Mutating an antibody against a small zinc finger protein

A glutamine near the start of the target's sequence lay where the antibody's two chains met, touched by loops from both. The target was the small CPxCG-related zinc finger protein of Pseudobacteriovorax antillogorgiicola, possibly a single domain of it, and the binder was an antibody Fv. All structures and changes in binding described here were computed, and none was measured.

Target sequence: MTCPRCQMDGKLKKRPFGEQAIAALVVWGELDQRLVDQPICEDCYEELRETLIERESEIPNAAQTVGQAS

Starting antibody: VH: EVQLVQSGAEVKKPGESLRISCKGSGYRSRFLTISWVRQMPGKGLEWMGRIRLNSSKTNYSPSFQGHVTLSADKSISTAYLQWSSLKASDTAIYYCARGGPLAGLAFHSWGQGTLVTVSS VL: DIQMTQSPSSLSASVGDRVTITCRASQSIFDDLNWYQQKPGKAPKLLIYAALNKGSGVPSRFSGRLSGTDFTLTISSLQPEDFATYYCQQHHKKTWTFGQGTKVEIK

Predicted structure:
Amino acid sequence: MTCPRCQMDGKLKKRPFGEQAIAALVVWGELDQRLVDQPICEDCYEELRETLIERESEIPNAAQTVGQAS
Amino acid sequence: EVQLVQSGAEVKKPGESLRISCKGSGYRSRFLTISWVRQMPGKGLEWMGRIRLNSSKTNYSPSFQGHVTLSADKSISTAYLQWSSLKASDTAIYYCARGGPLAGLAFHSWGQGTLVTVSS
Amino acid sequence: DIQMTQSPSSLSASVGDRVTITCRASQSIFDDLNWYQQKPGKAPKLLIYAALNKGSGVPSRFSGRLSGTDFTLTISSLQPEDFATYYCQQHHKKTWTFGQGTKVEIK
Repeated sequence: MTCPRCQMDGKLKKRPFGEQAIAALVVWGELDQRLVDQPICEDCYEELRETLIERESEIPNAAQTVGQAS
Repeated sequence: EVQLVQSGAEVKKPGESLRISCKGSGYRSRFLTISWVRQMPGKGLEWMGRIRLNSSKTNYSPSFQGHVTLSADKSISTAYLQWSSLKASDTAIYYCARGGPLAGLAFHSWGQGTLVTVSS
Repeated sequence: DIQMTQSPSSLSASVGDRVTITCRASQSIFDDLNWYQQKPGKAPKLLIYAALNKGSGVPSRFSGRLSGTDFTLTISSLQPEDFATYYCQQHHKKTWTFGQGTKVEIK
């Protein structure tokens, strides 16, 4: 399987991120909006997770969101 | 702000081996995906292949499969391009370039290029 | 393999002219196309990504368009620093390819 984020062959798995984390990753340029619901490889998951940890202070708290999370 | 620094120019003879390097620096450089691009004298750009530093996984252009080897050392954020037996037709500038998931997997950062000259 | 046919191979234009460069893909690639500028002796520089979007720091005179498998790069008012060779590059599948390039010379 080819990872849609990095274009490398590997095992792909759907990685559930929180809605605020996904929005941040999209805004930061780490994840294309077209890929938010697509499975990615372990390397990409590792990178995104480490990015979220590193930039945690920039992610809005869930309580600040007026909209509804699904 | 990933910076890519390549090894210096090389003058070689046909049949010799060669390995050139591309070192990434900056934020999360062990997760880089590095592409290699050839530019023969007076010619256009040719994508050779790419390597994911963290896993050493590769994809090659069919035109370069079996003719070069891509490798990596993630502990120093470095990619390598290697020939086991150079030919005169390998004379070119070789660039490394880094693509990201945004900007259409575009090459945001490029190394300065490594001139490889293969002649008798 | 997805071939990118780039035209023209070269052109000459005057400062202030509108310049258009075209790439045609051999099959559908959606918007998976980038444009680069390369000046002599220098590494390429990203201009346009995802067919339509300017890269960071790219002047407003550069724009991209797509229609089906036809992609264009337009320079609305050519400047002296725009002397360069321009390349399109597709990344739709595992094998990425560049167009053959268009050299822009000022008259």

The prefixes H: and L: mark the antibody's heavy and light chains, and target residues have no prefix. Numbering runs sequentially along each chain and follows no antibody scheme. The glutamine was Q7, on a strand with M8 and D9. The site also included loop residues R5, C6, G29 and E30, and an acidic helix bearing D43, E46, E47, E50 and T51. Each mutant was made from the best design so far, called the template, and compared with it.

H:L105V shortened a CDR-H3 leucine that rested against Q7. Per the model, it probably left recognition of the target intact, and the template was kept. Valine still reached Q7, suggesting that a smaller hydrophobic side chain could do the same job.

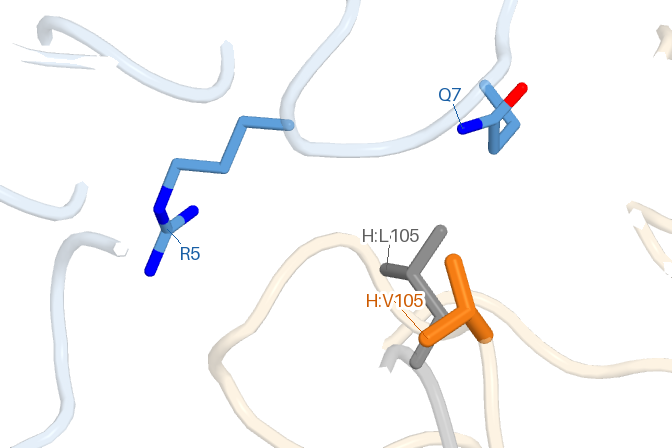
H:L105V near R5 and Q7, with the old side chain in gray, the new one in orange and target residues in blue. In every panel, a dashed line is a polar contact in that particular model; the text goes by what most predictions agree on, which may be fewer bonds.

L:D31N removed the charge from a CDR-L1 aspartate that formed a salt bridge with R34. It raised predicted affinity, and the mutant became the template. Asparagine only grazed R34, but the L:H91 backbone and L:W96 gained hydrogen bonds to Q7, and H:N59 met M8. Giving up a peripheral salt bridge may have let the light chain settle better around Q7.

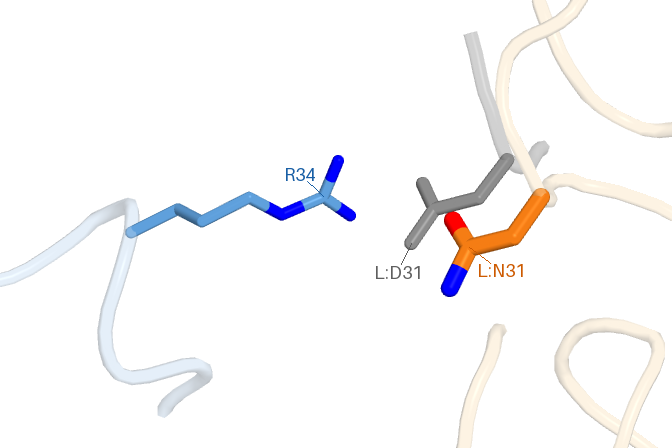
L:D31N beside target residue R34.

H:F31L replaced a CDR-H1 phenylalanine lying across E46, E47 and E50. In silico, affinity declined relative to the template. Leucine kept E47 and E50 but lost E46. Glutamates have nonpolar stems beneath their charged tips, and a broad ring probably covered these better than a branched side chain could.

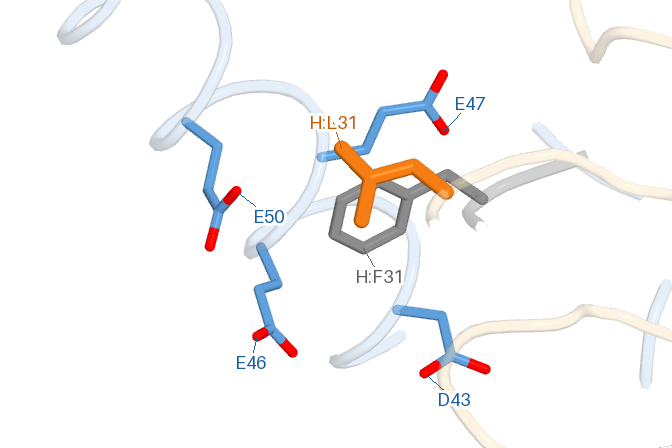
H:F31L near D43, E46, E47 and E50.

L:K93D reversed the charge of a CDR-L3 lysine that only brushed Q7. The model suggested that recognition was unaffected, and the mutation was set aside. Aspartate stayed just as marginal, so charge at this position seemed to matter little.

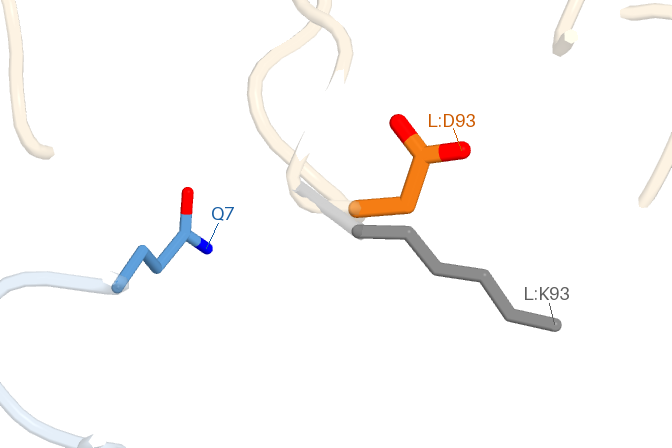
L:K93D beside target residue Q7.

H:F31Y+L:K93D paired that reversal at the edge of Q7 with a hydroxyl on the ring covering E46, E47 and E50. The pair left predicted affinity about the same and was not adopted. Tyrosine preserved the ring's contacts and hydrogen-bonded to E50. Meanwhile H:R28 swung to E50, giving up its salt bridges with E30 and E47 and its hydrogen bond to T51. Gains and losses may have cancelled.

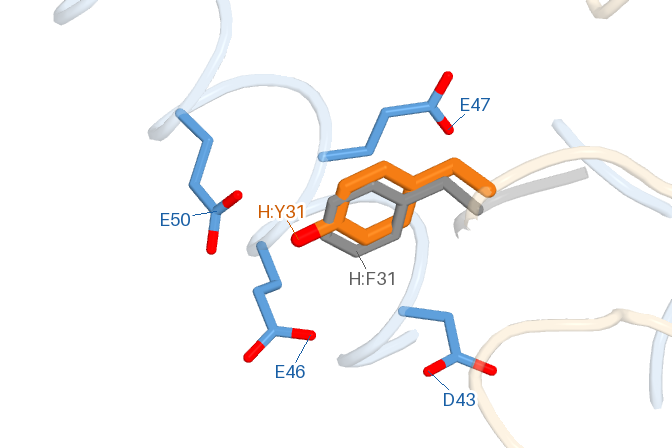
H:F31Y near D43, E46, E47 and E50.

H:R28S+H:P101Y changed the CDR-H1 arginine that bridged to E30 and E47 and bonded to T51, along with a CDR-H3 proline touching R5. Computed affinity fell below the template's. Serine found hydrogen bonds to E47, T51 and E54 but could form no salt bridges, while tyrosine left R5 and hardly reached G29. Several hydrogen bonds elsewhere also disappeared. Losing a positive charge beside so much acid was a plausible cause, though either mutation could have contributed.

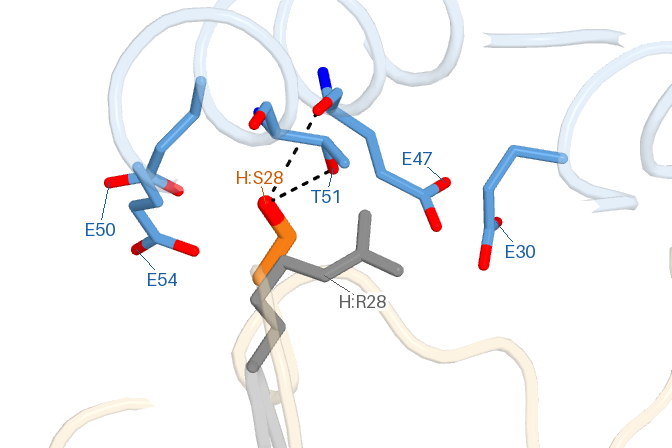
H:R28S near E30, E47, E50, T51 and E54.

H:R50F+H:T58V altered CDR-H2, where the arginine bonded to the Q7 backbone and leaned on M8, and the threonine scarcely met M8. Per the model, recognition probably held steady, so the template stood. Phenylalanine lay against Q7 and M8, and valine remained peripheral. Added nonpolar contact may have offset the loss of hydrogen bonds to Q7 from the arginine, L:H91 and L:W96.

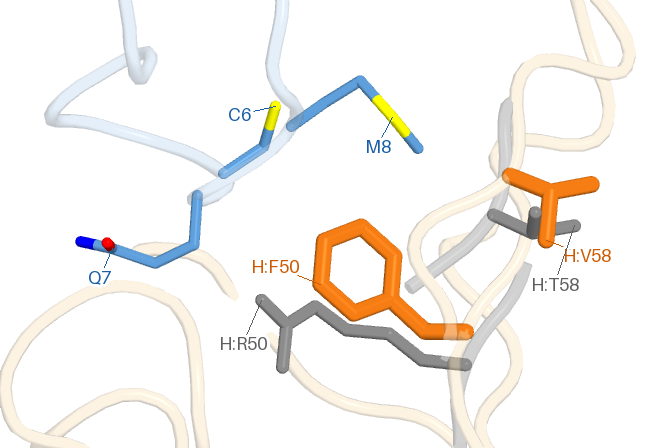
H:R50F and H:T58V near C6, Q7 and M8.

L:K54L+L:H92Y replaced a CDR-L2 lysine with no lasting target contact and a CDR-L3 histidine at the fringe of Q7. Predicted affinity was essentially unchanged, and neither mutation was kept. Neither new side chain engaged the target, which probably explained the indifference.

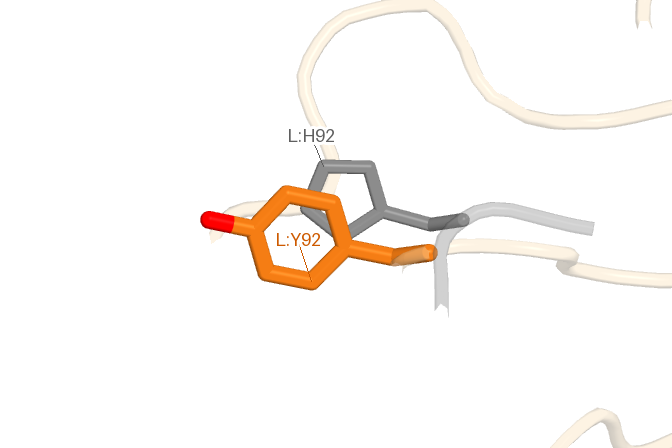
L:H92Y, with no target residue close enough to be drawn.

H:R28G+H:N59L removed the arginine side chain that held E30, E47 and T51, and replaced a CDR-H2 asparagine touching M8. In silico, this mutant bound less well than the template. Glycine made no stable contact, and leucine only skimmed Q7 and M8. H:R52 gained a salt bridge with D43, but that apparently could not make up for what the two positions had lost.

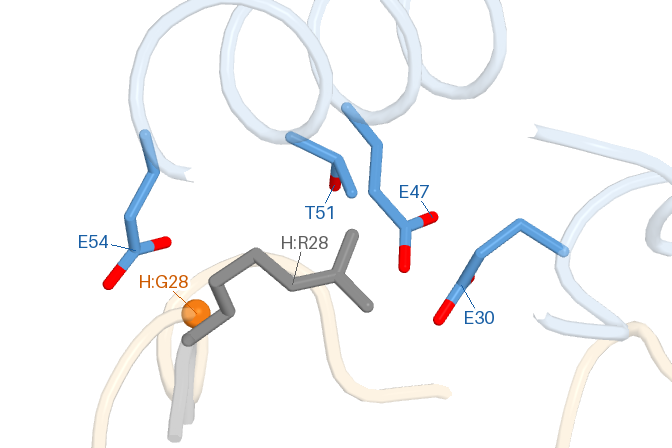
H:R28G near E30, E47, T51 and E54.

H:R28G+H:F31Y removed the same arginine and added a hydroxyl to the ring over E46, E47 and E50. The model indicated impaired recognition. Glycine again offered nothing, and tyrosine covered the glutamates without bonding to E50. Since tyrosine had been tolerated earlier, and every mutant lacking H:R28 had declined, the arginine was the likelier cause, although it was never changed alone.

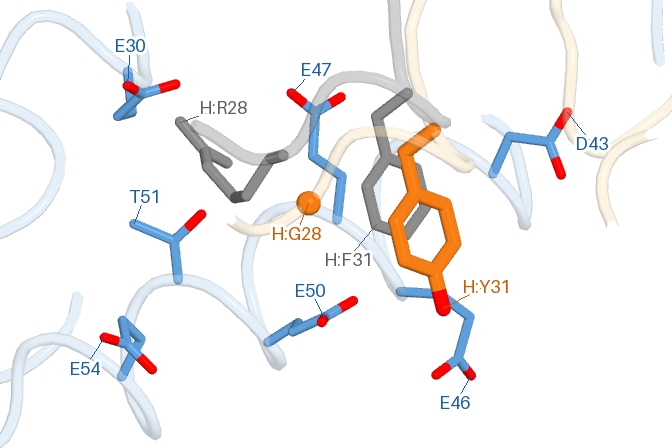
H:F31Y and H:R28G near E30, E46, E47, E50 and T51.

H:F31Y+H:G104L combined the tyrosine substitution over those glutamates with a side chain at a CDR-H3 glycine that had no regular contact. Together they raised predicted affinity, and both entered the template. Tyrosine bonded to E50, and leucine settled against R5 and E30, while H:P101 let go of R5. Nearby, H:L102 gained a backbone-to-backbone hydrogen bond with G29. Leucine may have filled a gap against the stems of R5 and E30 and steadied the loop, but its share could not be separated from the tyrosine's.

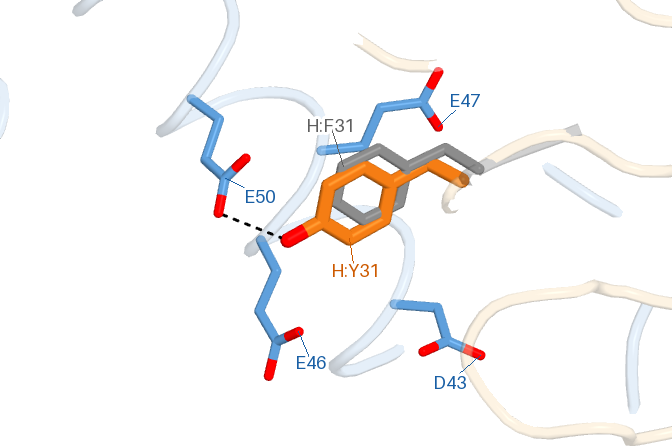
H:F31Y near D43, E46, E47 and E50.

H:Y31K+H:R50K put lysines in place of the tyrosine that covered the glutamates and bonded to E50, and the arginine that held the Q7 backbone and M8. Computed affinity dropped far below the template's. The model could not place the antibody reliably, so there were no new contacts to interpret. Lysine might seem suited to an acidic helix, but it lacks the flat surface of either a ring or a guanidinium group. That may have mattered at one position or both.

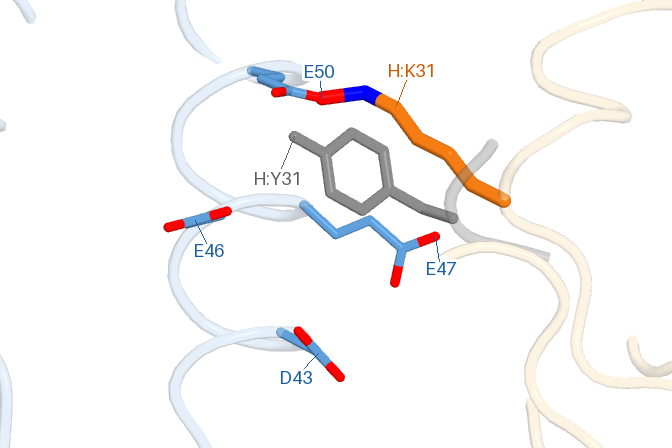
H:Y31K near D43, E46, E47 and E50.

H:T33I enlarged a CDR-H1 threonine that had no persistent contact with the target. Per the model, it probably impaired recognition. Isoleucine reached C6, and H:Y27 gained a hydrogen bond to E54, but H:K57 lost its bond to the D9 backbone. The extra bulk may have disturbed the fit along the strand, though the contacts gave no clear explanation.

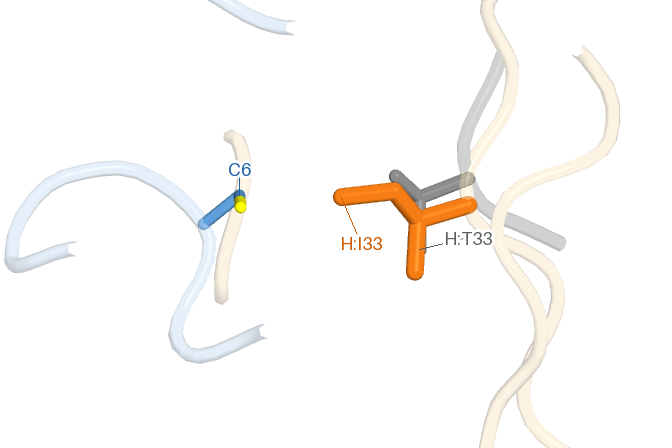
H:T33I beside target residue C6.

H:L102E placed an acid in CDR-H3, where leucine had rested on G29 and bonded to it through the backbone. It sharply lowered predicted affinity. Glutamate scarcely reached G29, and the backbone bond was gone. With E30 and D32 close by, repulsion probably added to the cost of losing a hydrophobic contact. A backbone bond can thus depend on the side chain that positions it.

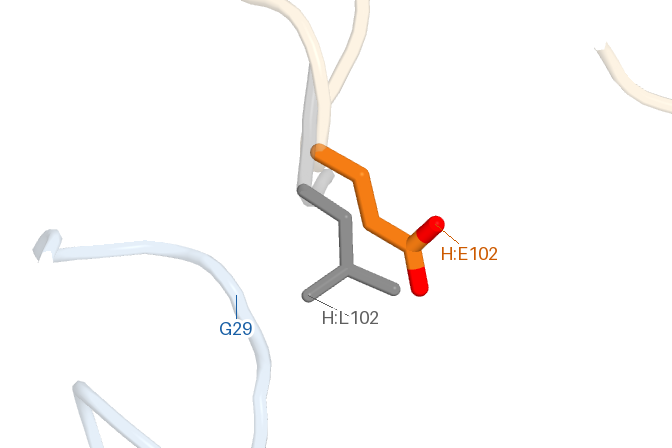
H:L102E beside target residue G29.

L:F30S+L:K93D replaced a CDR-L1 phenylalanine that made no sustained contact and again reversed the lysine bordering Q7. In silico, affinity improved over the template, and both mutations were carried forward. Neither new residue gained a contact. Over on the heavy chain, H:Y27 moved against T51 and bonded to the backbones of E50 and T51, while H:R50 lost its bond to the Q7 backbone. L:K93D had been neutral on an earlier template, which hinted at a role for L:F30S, but the serine was never tried alone and the local contacts did not explain the gain.

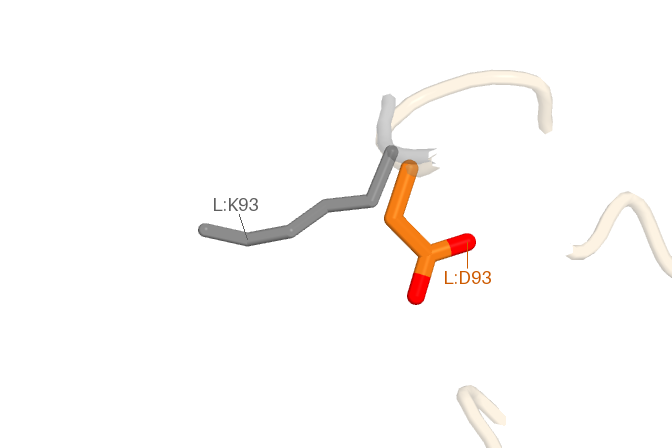
L:K93D, with no target residue close enough to be drawn.

L:H92Y revisited, by itself, the histidine at the fringe of Q7. The model suggested that recognition stayed much the same, and the template was retained. Tyrosine was equally marginal. H:R50 regained its bond to the Q7 backbone while H:Y27 lost its new contacts with E50 and T51, so neither arrangement seemed decisive.

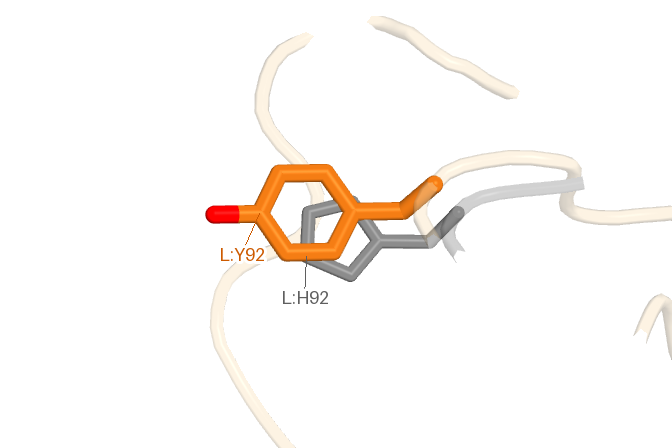
L:H92Y, with no target residue close enough to be drawn.

The best design overall carried H:F31Y+H:G104L+L:F30S+L:D31N+L:K93D. Its predicted binding was far better than the starting antibody's, and its modelled interface was moderately confident.

Final antibody: VH: EVQLVQSGAEVKKPGESLRISCKGSGYRSRYLTISWVRQMPGKGLEWMGRIRLNSSKTNYSPSFQGHVTLSADKSISTAYLQWSSLKASDTAIYYCARGGPLALLAFHSWGQGTLVTVSS VL: DIQMTQSPSSLSASVGDRVTITCRASQSISNDLNWYQQKPGKAPKLLIYAALNKGSGVPSRFSGRLSGTDFTLTISSLQPEDFATYYCQQHHDKTWTFGQGTKVEIK

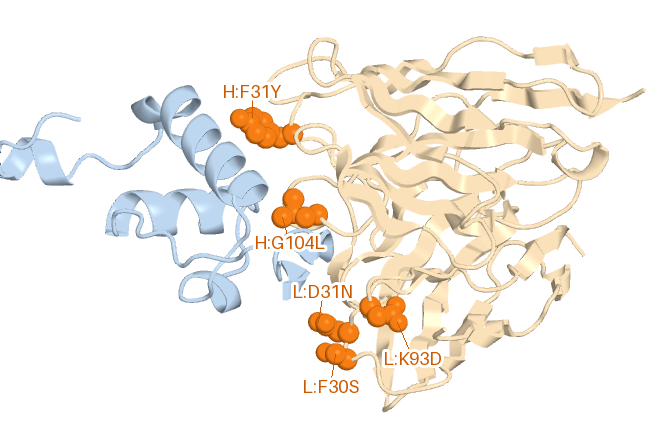
The whole final complex, with the target in pale blue, the binder in pale orange and side chains that differ from the start as orange spheres.

Along the acidic helix, the predictions favored an arginine at H:28, reaching E30, E47 and T51, and an aromatic ring at H:31, spread over E46, E47 and E50. H:R52, H:N54 and H:S55 supplied polar partners for D43 and its neighbors, though they were never varied. Against R5, G29 and E30, the predictions favored hydrophobic CDR-H3 side chains, with leucine at H:102 and probably at H:104.

Around Q7 and M8, the favored design offered hydrogen bonds from L:H91 and L:W96, a hydrophobic residue at H:105, where leucine or valine served, and a large side chain at H:50, where arginine or phenylalanine served. H:K57 and L:K94 held D9. Neutral asparagine was preferred to aspartate at L:31, while L:54, L:92 and L:93 tolerated the changes tried.

The predictions argued against an acid at H:102, small residues at H:28, leucine at H:31, isoleucine at H:33, and lysines at H:31 and H:50 together. In these models, the target's acidic face favored well-placed positive charges alongside broad or hydrophobic side chains that covered the stems of its own charged residues.